The nanobody covers a mixed surface on Immunity protein 8 from Paenibacillaceae. Strands, loops and a helical stretch all contribute, placing aromatic and aliphatic side chains among charged and polar ones.

Target sequence: MLIHKKEDYILIKPSLKFLGVAFPPDSDDDFWVVLSAEIGEEGSKGVDVFYFNLTTPKRLMYVLQNQKAVFKRGLIIVDKYDYETAKKIIQDIILECKGETWHEVRSNIMKYCMSEYGD

Starting nanobody: EVQLVESGGGLVQPGGSLRLSCAASGFNISDNYIIGWVRRAPGKGEELVAYILPENLNTWYADSVKGRFTISADISKNTAYLQMNSLRVEDTAVYYCARVPAYYAYRLKFDYWGQGTLVTVSS

Backbone model:
């Protein structure tokens, strides 16, 4: 019996088509922004919209002065704001999110972030 | 039905203060929405003054108001506020409350707007 890699035969691969932010932060070390990610099947036009939270230790400490804990799926903590770095991080995350159907891929992506429709 | 209702506008002298309120209904402001204040002065376009994402306390202020205005939210009342201190004549405008889902913010196209409240700053 031959062992097949799922990737080689039937797996759908997600691709980041666009990553957006409304306003770049005023401070590169004190922010919490939402990054909107348009992710679709590699080689296809369609996308679903997901979002990631990007923050810094300084802002996180400020938020924690107002609440006991932060529980959030898809929280990415960086030392400074850099759009290209954030984009690369998200691309690397979603490369792990292959599946046999788009529903499965979407479910795997949702382990790391939220979709526009929630879950 | 989604609605945003502004209140708190009025006539005030330079150096004075006003507090605007934006009461939201038909959605929870804590559900990953950005709530913003946009103003229109005569002969000028729209200016985004401030916004808040109540879920994570993220705020933003235009340079023209930074240090003078404070945006806040009370999730239990489903209401956002704009505290305006040290008011200047150039702050005279109609102030609108507006929302956009956080995941759609990169397009900065607010999907629902209030009716506006007039702020007049004059001696």
């Amino acid at each position: 019996m031959l062992i097949h890699k799922k990737e080689d035969y039937i797996l759908i691969k997600p691709s980041l088509k666009f990553l957006g932010v409304a306003f770049p932060p005023d401070s590169d070390d004190d922010f919490w922004v939402v990054l909107s990610a348009e992710i679709g099947e590699e080689g296809s036009k369609g996308v679903d919209v997901f979002y990631f939270n990007l923050t810094t230790p300084k802002r996180l400490m400020y938020v924690l002065q107002n609440q006991k804990a932060v529980f959030k799926r898809g929280l990415i903590i960086v030392d400074k704001y850099d759009y290209e770095t954030a984009k690369k991080i998200i691309q690397d995350i979603i490369l792990e999110c292959k599946g046999e159907t788009w529903h499965e891929v979407r479910s795997n992506i949702m382990k790391y972030c939220m979709s526009e429709y929630g879950d | 039905e989604v609605q945003l209702v502004e209140s708190g506008g009025g006539l005030v002298q330079p150096g004075g203060s006003l507090r605007l309120s934006c009461a939201a209904s038909g959605f929870n402001i804590s559900d990953n929405y950005i709530i913003g204040w946009v103003r229109r002065a005569p002969g000028k376009g729209e200016e985004l003054v401030a916004y808040i994402l109540p879920e994570n306390l993220n705020t933003w202020y235009a340079d023209s108001v930074k240090g003078r205005f404070t945006i806040s939210a009370d999730i239990s009342k489903n209401t956002a506020y704009l505290q305006m201190n040290s008011l200047r004549v150039e702050d005279t405008a109609v102030y609108y409350c507006a929302r956009v889902p956080a995941y759609y913010a990169y397009r900065l196209k607010f999907d629902y707007w209030g009716q506006g409240t007039l702020v007049t700053v004059s001696s």

Every structure and binding change here is a computational prediction, not an observation. Numbering runs sequentially along each chain, without an antibody scheme. Each mutant is compared with the parent, the best design so far.

## Histidine at 104

Q: What does Y104H do in the binder's CDR3?

A: It is predicted to be harmless. Neither tyrosine nor histidine holds a steady contact with the target, so the smaller ring probably has little to lose. The parent stays.

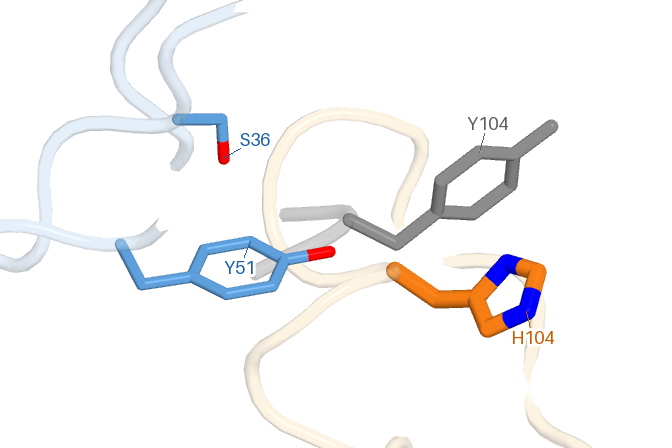
Y104H near target Ser36 and Tyr51, with the old side chain gray, the new one orange and target residues blue. These views use one predicted model apiece and draw its polar contacts as dashes; the text counts only contacts that most of the models share.

## Lysine at 103

Q: How does Y103K fare next door?

A: Computed binding goes down. Binder Tyr103 rests against target Tyr51 and Glu116, and its backbone hydrogen-bonds to target Ser36. The mutant cannot be placed reliably, but a flexible, charged chain may be a poor substitute for a broad ring.

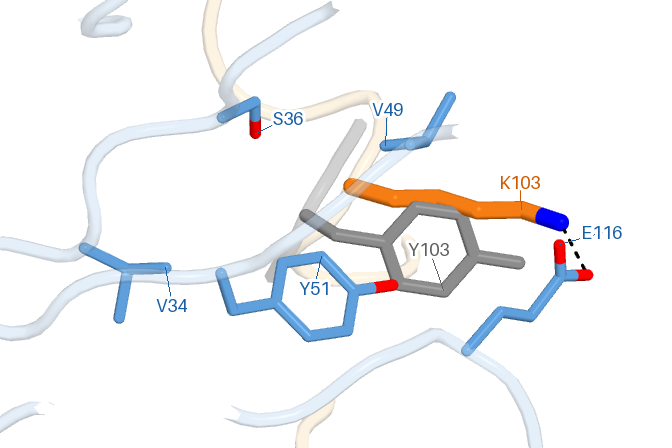
Y103K with target Ser36, Tyr51 and Glu116.

## Phenylalanine at 106

Q: What happens when Y106F removes a hydroxyl from CDR3?

A: Predicted affinity is lower. Binder Tyr106 lies against target Phe18, Val21 and Ser36 and hydrogen-bonds to target Glu38. Phenylalanine cannot make that bond, a plausible cause, although the mutant's binding geometry is uncertain.

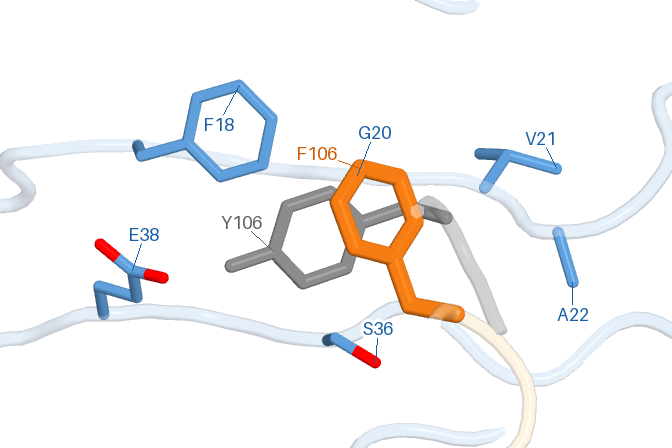
Y106F with target Phe18, Val21, Ser36 and Glu38.

## Alanine at 55

Q: Over in CDR2, what is the effect of E55A?

A: The mutant is less likely to bind, by the model. Binder Glu55 forms a salt bridge with target Lys72. No dependable structure emerges for the mutant, but alanine lacks both the reach and the charge for this pairing.

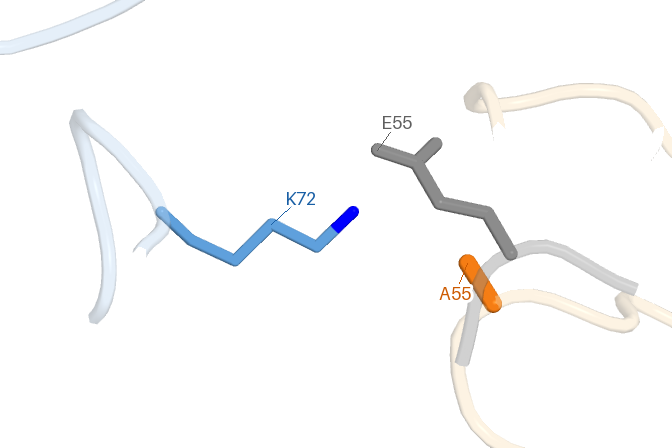
E55A with target Lys72.

## Glutamine at 104

Q: What follows when Y104Q trades a CDR3 ring for an amide?

A: Computed binding is about level. Glutamine only grazes target Ser36, where tyrosine has no lasting partner. Binder Leu108 also picks up target Ala22, without evident benefit, so the edit is not kept.

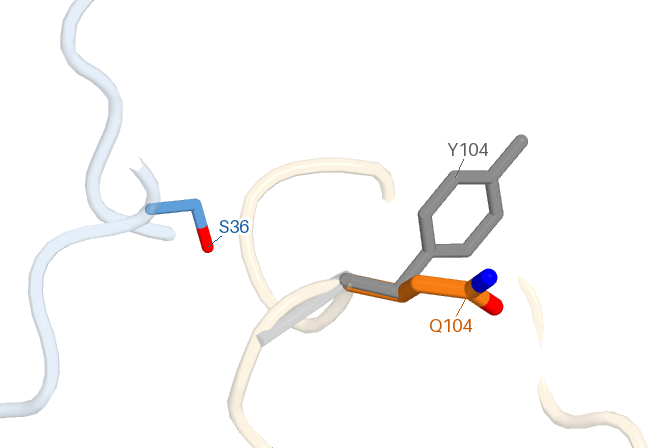
Y104Q with target Ser36.

## Histidine at 106

Q: How does Y106H, a smaller polar ring, compare?

A: Predicted affinity is about the same. Histidine keeps contact with target Phe18, Val21 and Ser36, adds Gly20, and hydrogen-bonds to Ser36 instead of Glu38. Binder Leu108 gains target Ala22. Set beside phenylalanine, this suggests that the ring needs a hydrogen bond, though its partner can vary. The parent keeps tyrosine.

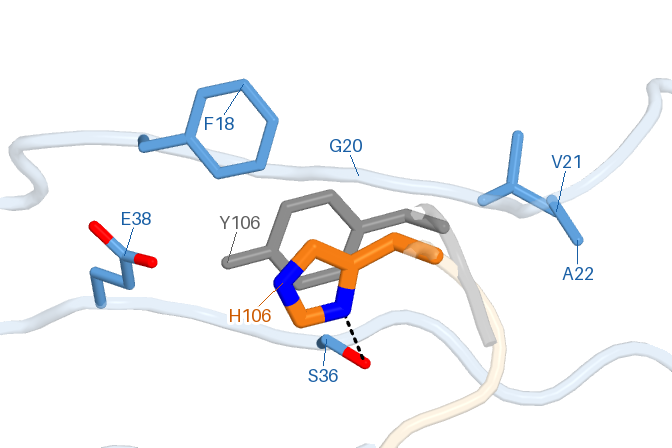
Y106H with target Phe18, Gly20, Val21, Ser36 and Glu38.

## Histidine at 55

Q: What does the same side chain do in CDR2, as E55H?

A: It is predicted to be harmful. The model cannot settle on a bound arrangement. Like alanine, histidine has no negative charge to offer target Lys72, which may explain both results.

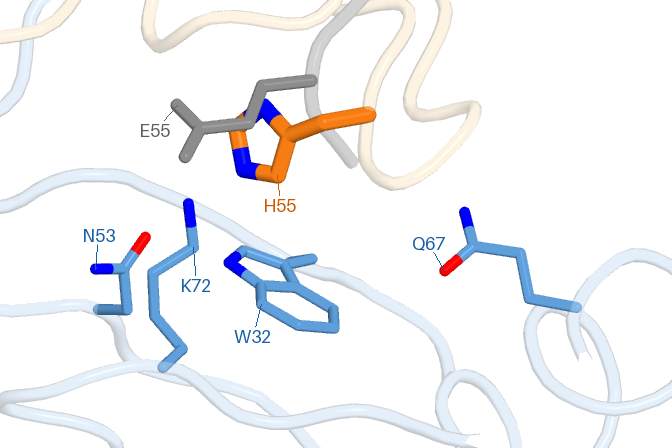
E55H with target Trp32, Asn53, Gln67 and Lys72.

## Tryptophan at 58

Q: What comes of adding bulk to CDR2 with N58W?

A: Computed binding hardly moves. Binder Asn58 hydrogen-bonds to the backbone of target Trp32, whereas tryptophan spreads across target Pro25, Asp30, Phe31 and Trp32. The wider contact may just repay the lost bond, and the parent is unchanged.

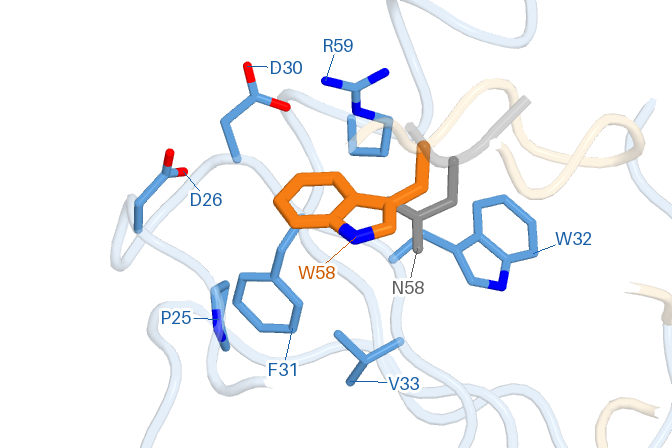
N58W with target Pro25, Asp30, Phe31 and Trp32.

## Leucine at 106

Q: Where does the aliphatic CDR3 edit Y106L rank?

A: Its predicted affinity is lower. Its contacts cannot be assigned with confidence, but leucine, like phenylalanine, has no polar group for target Glu38 or Ser36. Hydrophobicity alone seems insufficient here.

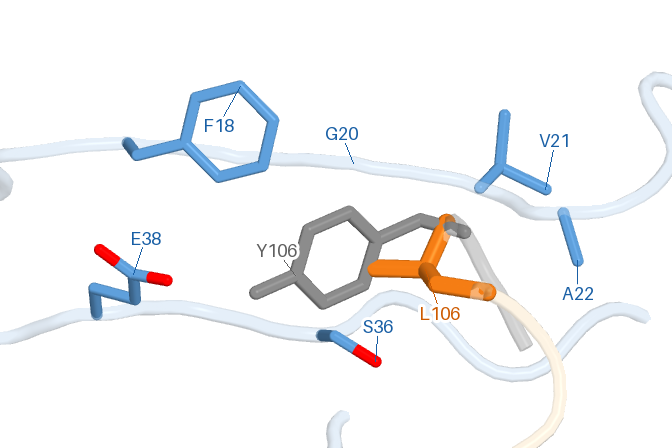
Y106L with target Phe18, Val21, Ser36 and Glu38.

## Glycine at 102

Q: What happens when A102G takes a methyl group from CDR3?

A: Computed binding goes down. Binder Ala102 sits against target Val34. Glycine may forfeit that hydrophobic contact or loosen the loop, and the predicted complex is too uncertain to say which.

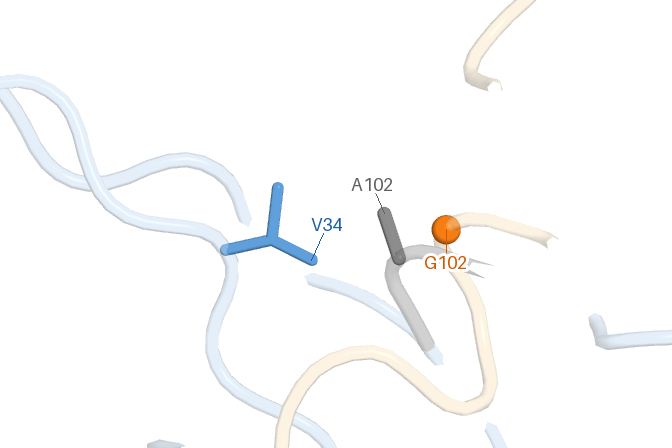
A102G with target Val34.

## Phenylalanine at 56

Q: How does N56F, amide to ring in CDR2, turn out?

A: Predicted affinity is much higher. Binder Asn56 touches target Trp32; phenylalanine keeps that contact and reaches target Val63 and Lys72, while its backbone hydrogen-bonds to target Arg59. The ring probably suits the nonpolar surface between strand and helix, including the carbon chain of the lysine.

Elsewhere, binder Tyr51, Asn58 and Tyr104 gain side-chain contact with target Ala22, Trp32 and Val49, respectively. This mutant becomes the parent.

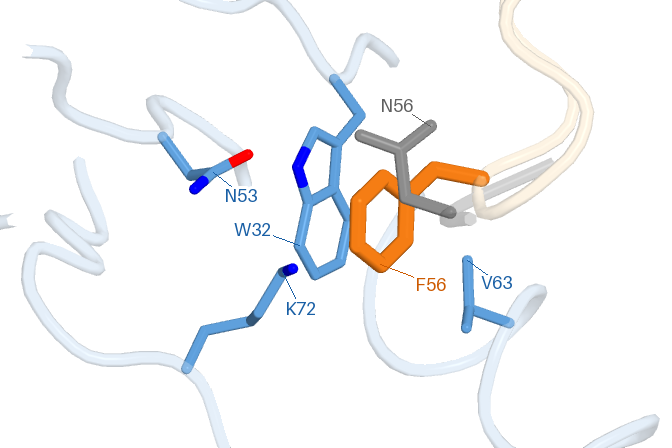
N56F with target Trp32, Val63 and Lys72.

## Phenylalanine at 57

Q: With Phe56 in the binder, what does the adjacent edit L57F do?

A: Computed binding goes up. In the parent, binder Leu57 leans on target Tyr62, and its backbone hydrogen-bonds to target Arg59. Phenylalanine preserves both and adds target Val63 and Asn66, so the broader side chain appears to cover the helix better. L57F is carried forward with N56F.

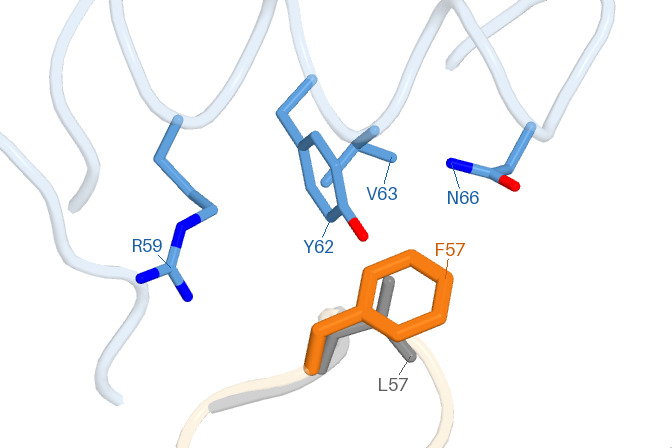
L57F with target Arg59, Tyr62, Val63 and Asn66.

## Threonine at 57

Q: What if F57T makes this position small and polar?

A: The mutant is far less likely to bind, by the model. Threonine merely brushes target Arg59 and gives up Tyr62, Val63 and Asn66. Binder Phe56 loses its backbone bond to target Arg59, and binder Leu48 and Tyr51 part from target Phe23 and Ala22, respectively. A large hydrophobic residue here may help seat the wider interface, and Phe57 stays.

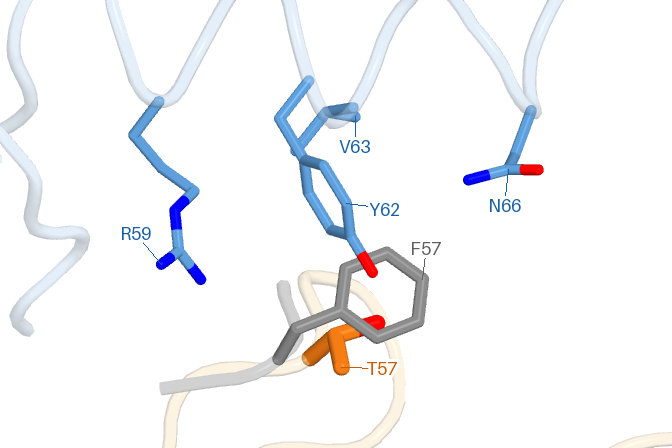
F57T with target Arg59, Tyr62, Val63 and Asn66.

## Histidine at 55, on another parent

Q: How does E55H behave beside the binder's Phe56 and Phe57?

A: Computed binding goes down sharply. Histidine keeps this parent's backbone bond to target Gln67, and also touches and hydrogen-bonds to that residue, but the salt bridge to target Lys72 disappears. Binder Asn32 now hydrogen-bonds to that lysine, yet neutral bonds apparently cannot replace the charge pair.

Other losses may contribute: binder Tyr51 leaves target Ala22, binder Phe57 leaves target Val63, and binder Tyr103 loses a hydrogen bond to the backbone of target Glu116.

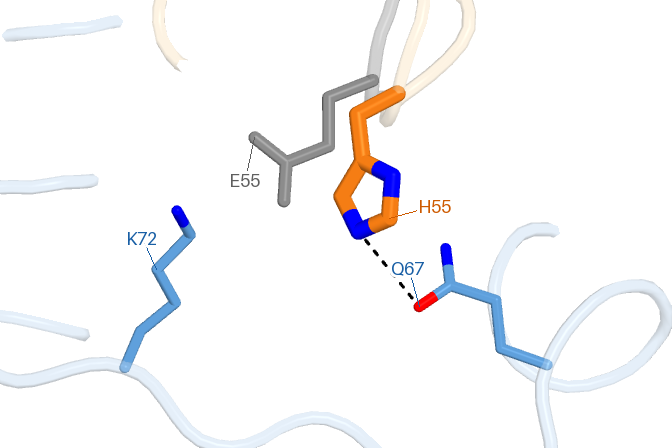
E55H with target Gln67 and Lys72.

## Isoleucine at 103

Q: Back in CDR3, what does the branched chain of Y103I do?

A: It is predicted to be harmful. Isoleucine retains the backbone bond to target Ser36 and contact with target Tyr51 and Glu116, even adding Val49 and Phe50. However, tyrosine's hydrogen bond to the target Glu116 backbone is gone. Together with the lysine result, this suggests a preference for tyrosine's ring, its hydroxyl or both.

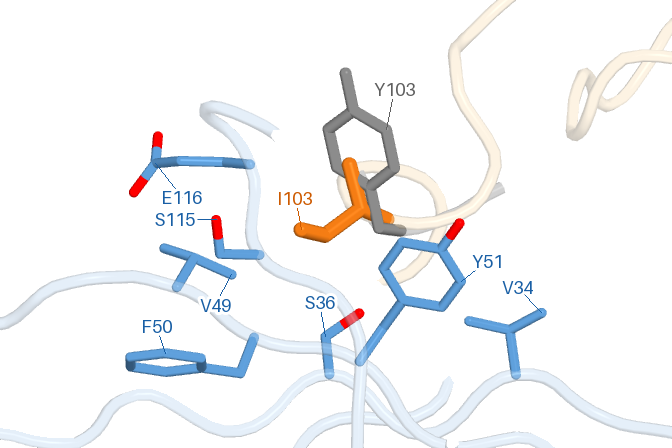
Y103I with target Ser36, Val49, Phe50, Tyr51 and Glu116.

## Glutamine at 58

Q: What changes when N58Q lengthens a CDR2 amide by one carbon?

A: The mutant is more likely to bind, by the model. Glutamine still touches target Trp32 and bonds to its backbone, while adding contact with target Phe31 and a hydrogen bond to target Arg59. Unlike tryptophan on the earlier parent, it extends its reach without surrendering the backbone bond, which may explain the gain. N58Q joins the parent.

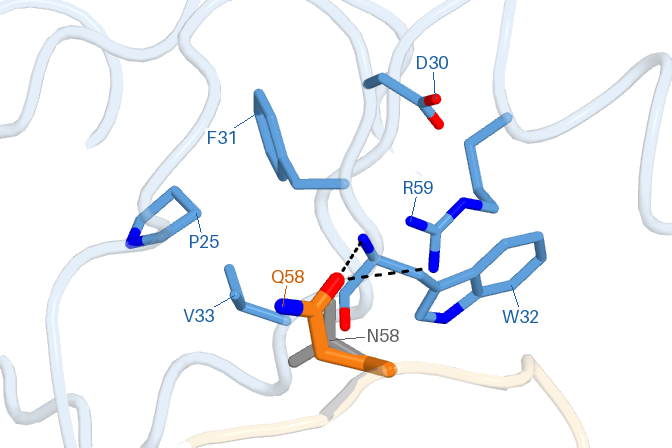
N58Q with target Phe31, Trp32 and Arg59.

## Tryptophan at 53

Q: How does CDR2 respond to the larger side chain of L53W?

A: Predicted affinity is much lower. Binder Leu53 only skims target Trp32 and Val34, while tryptophan presses against both and Val33. However, binder Asn32 loses its hydrogen bond to target Tyr51, and binder Tyr51 and Ala102 separate from target Ala22 and Val34, respectively. The bulky ring probably displaces its neighbors, and the parent keeps leucine.

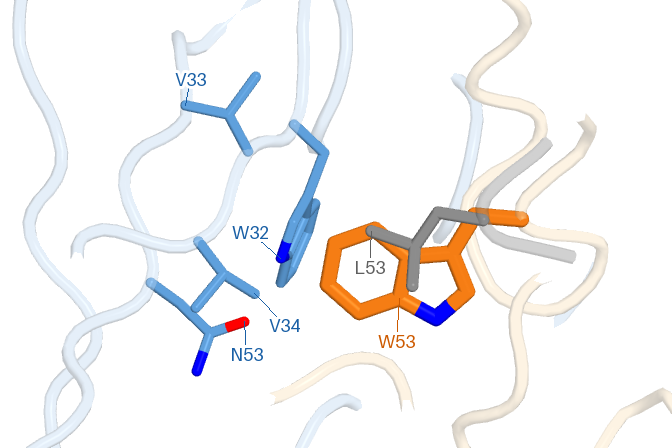
L53W with target Trp32, Val33 and Val34.

## What this target wants

The best design carries N56F, L57F and N58Q. Its interface is modelled with confidence, and its predicted affinity is much higher than that of the start.

Final nanobody: EVQLVESGGGLVQPGGSLRLSCAASGFNISDNYIIGWVRRAPGKGEELVAYILPEFFQTWYADSVKGRFTISADISKNTAYLQMNSLRVEDTAVYYCARVPAYYAYRLKFDYWGQGTLVTVSS

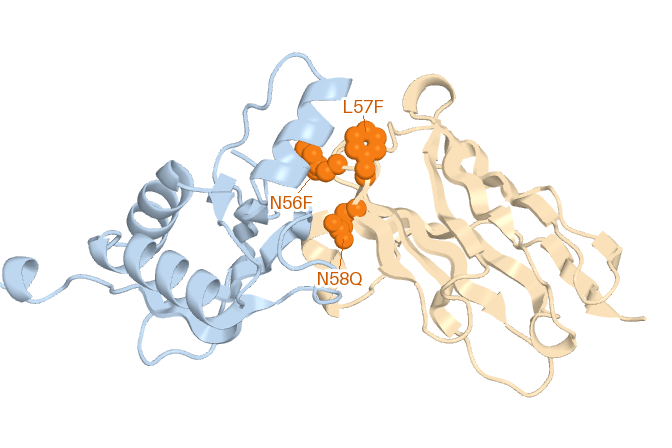
The final complex, with the target pale blue, the binder pale orange and the side chains changed by N56F, L57F and N58Q as orange spheres.

In the binder's CDR2, the predictions favor a negative charge at 55 for target Lys72, phenylalanines at 56 and 57 for target Trp32 and the helix, and glutamine at 58 to bond with both the target's Trp32 backbone and Arg59.

In CDR3, they favor alanine at 102 against target Val34, tyrosine at 103, and a hydrogen-bonding ring at 106. Position 104 tolerates change in the starting design, though its tyrosine engages target Val49 and Glu116 in the final one. Untested contacts also persist, including salt bridges from binder Lys66 to target Asp26 and from binder Arg107 to target Glu38.

The predictions argue against removing the binder's charge at 55, or using threonine at 57, glycine at 102, lysine or isoleucine at 103, a purely nonpolar residue at 106, or tryptophan at 53. They favor added contact where the existing hydrogen bonds and charge pairs survive.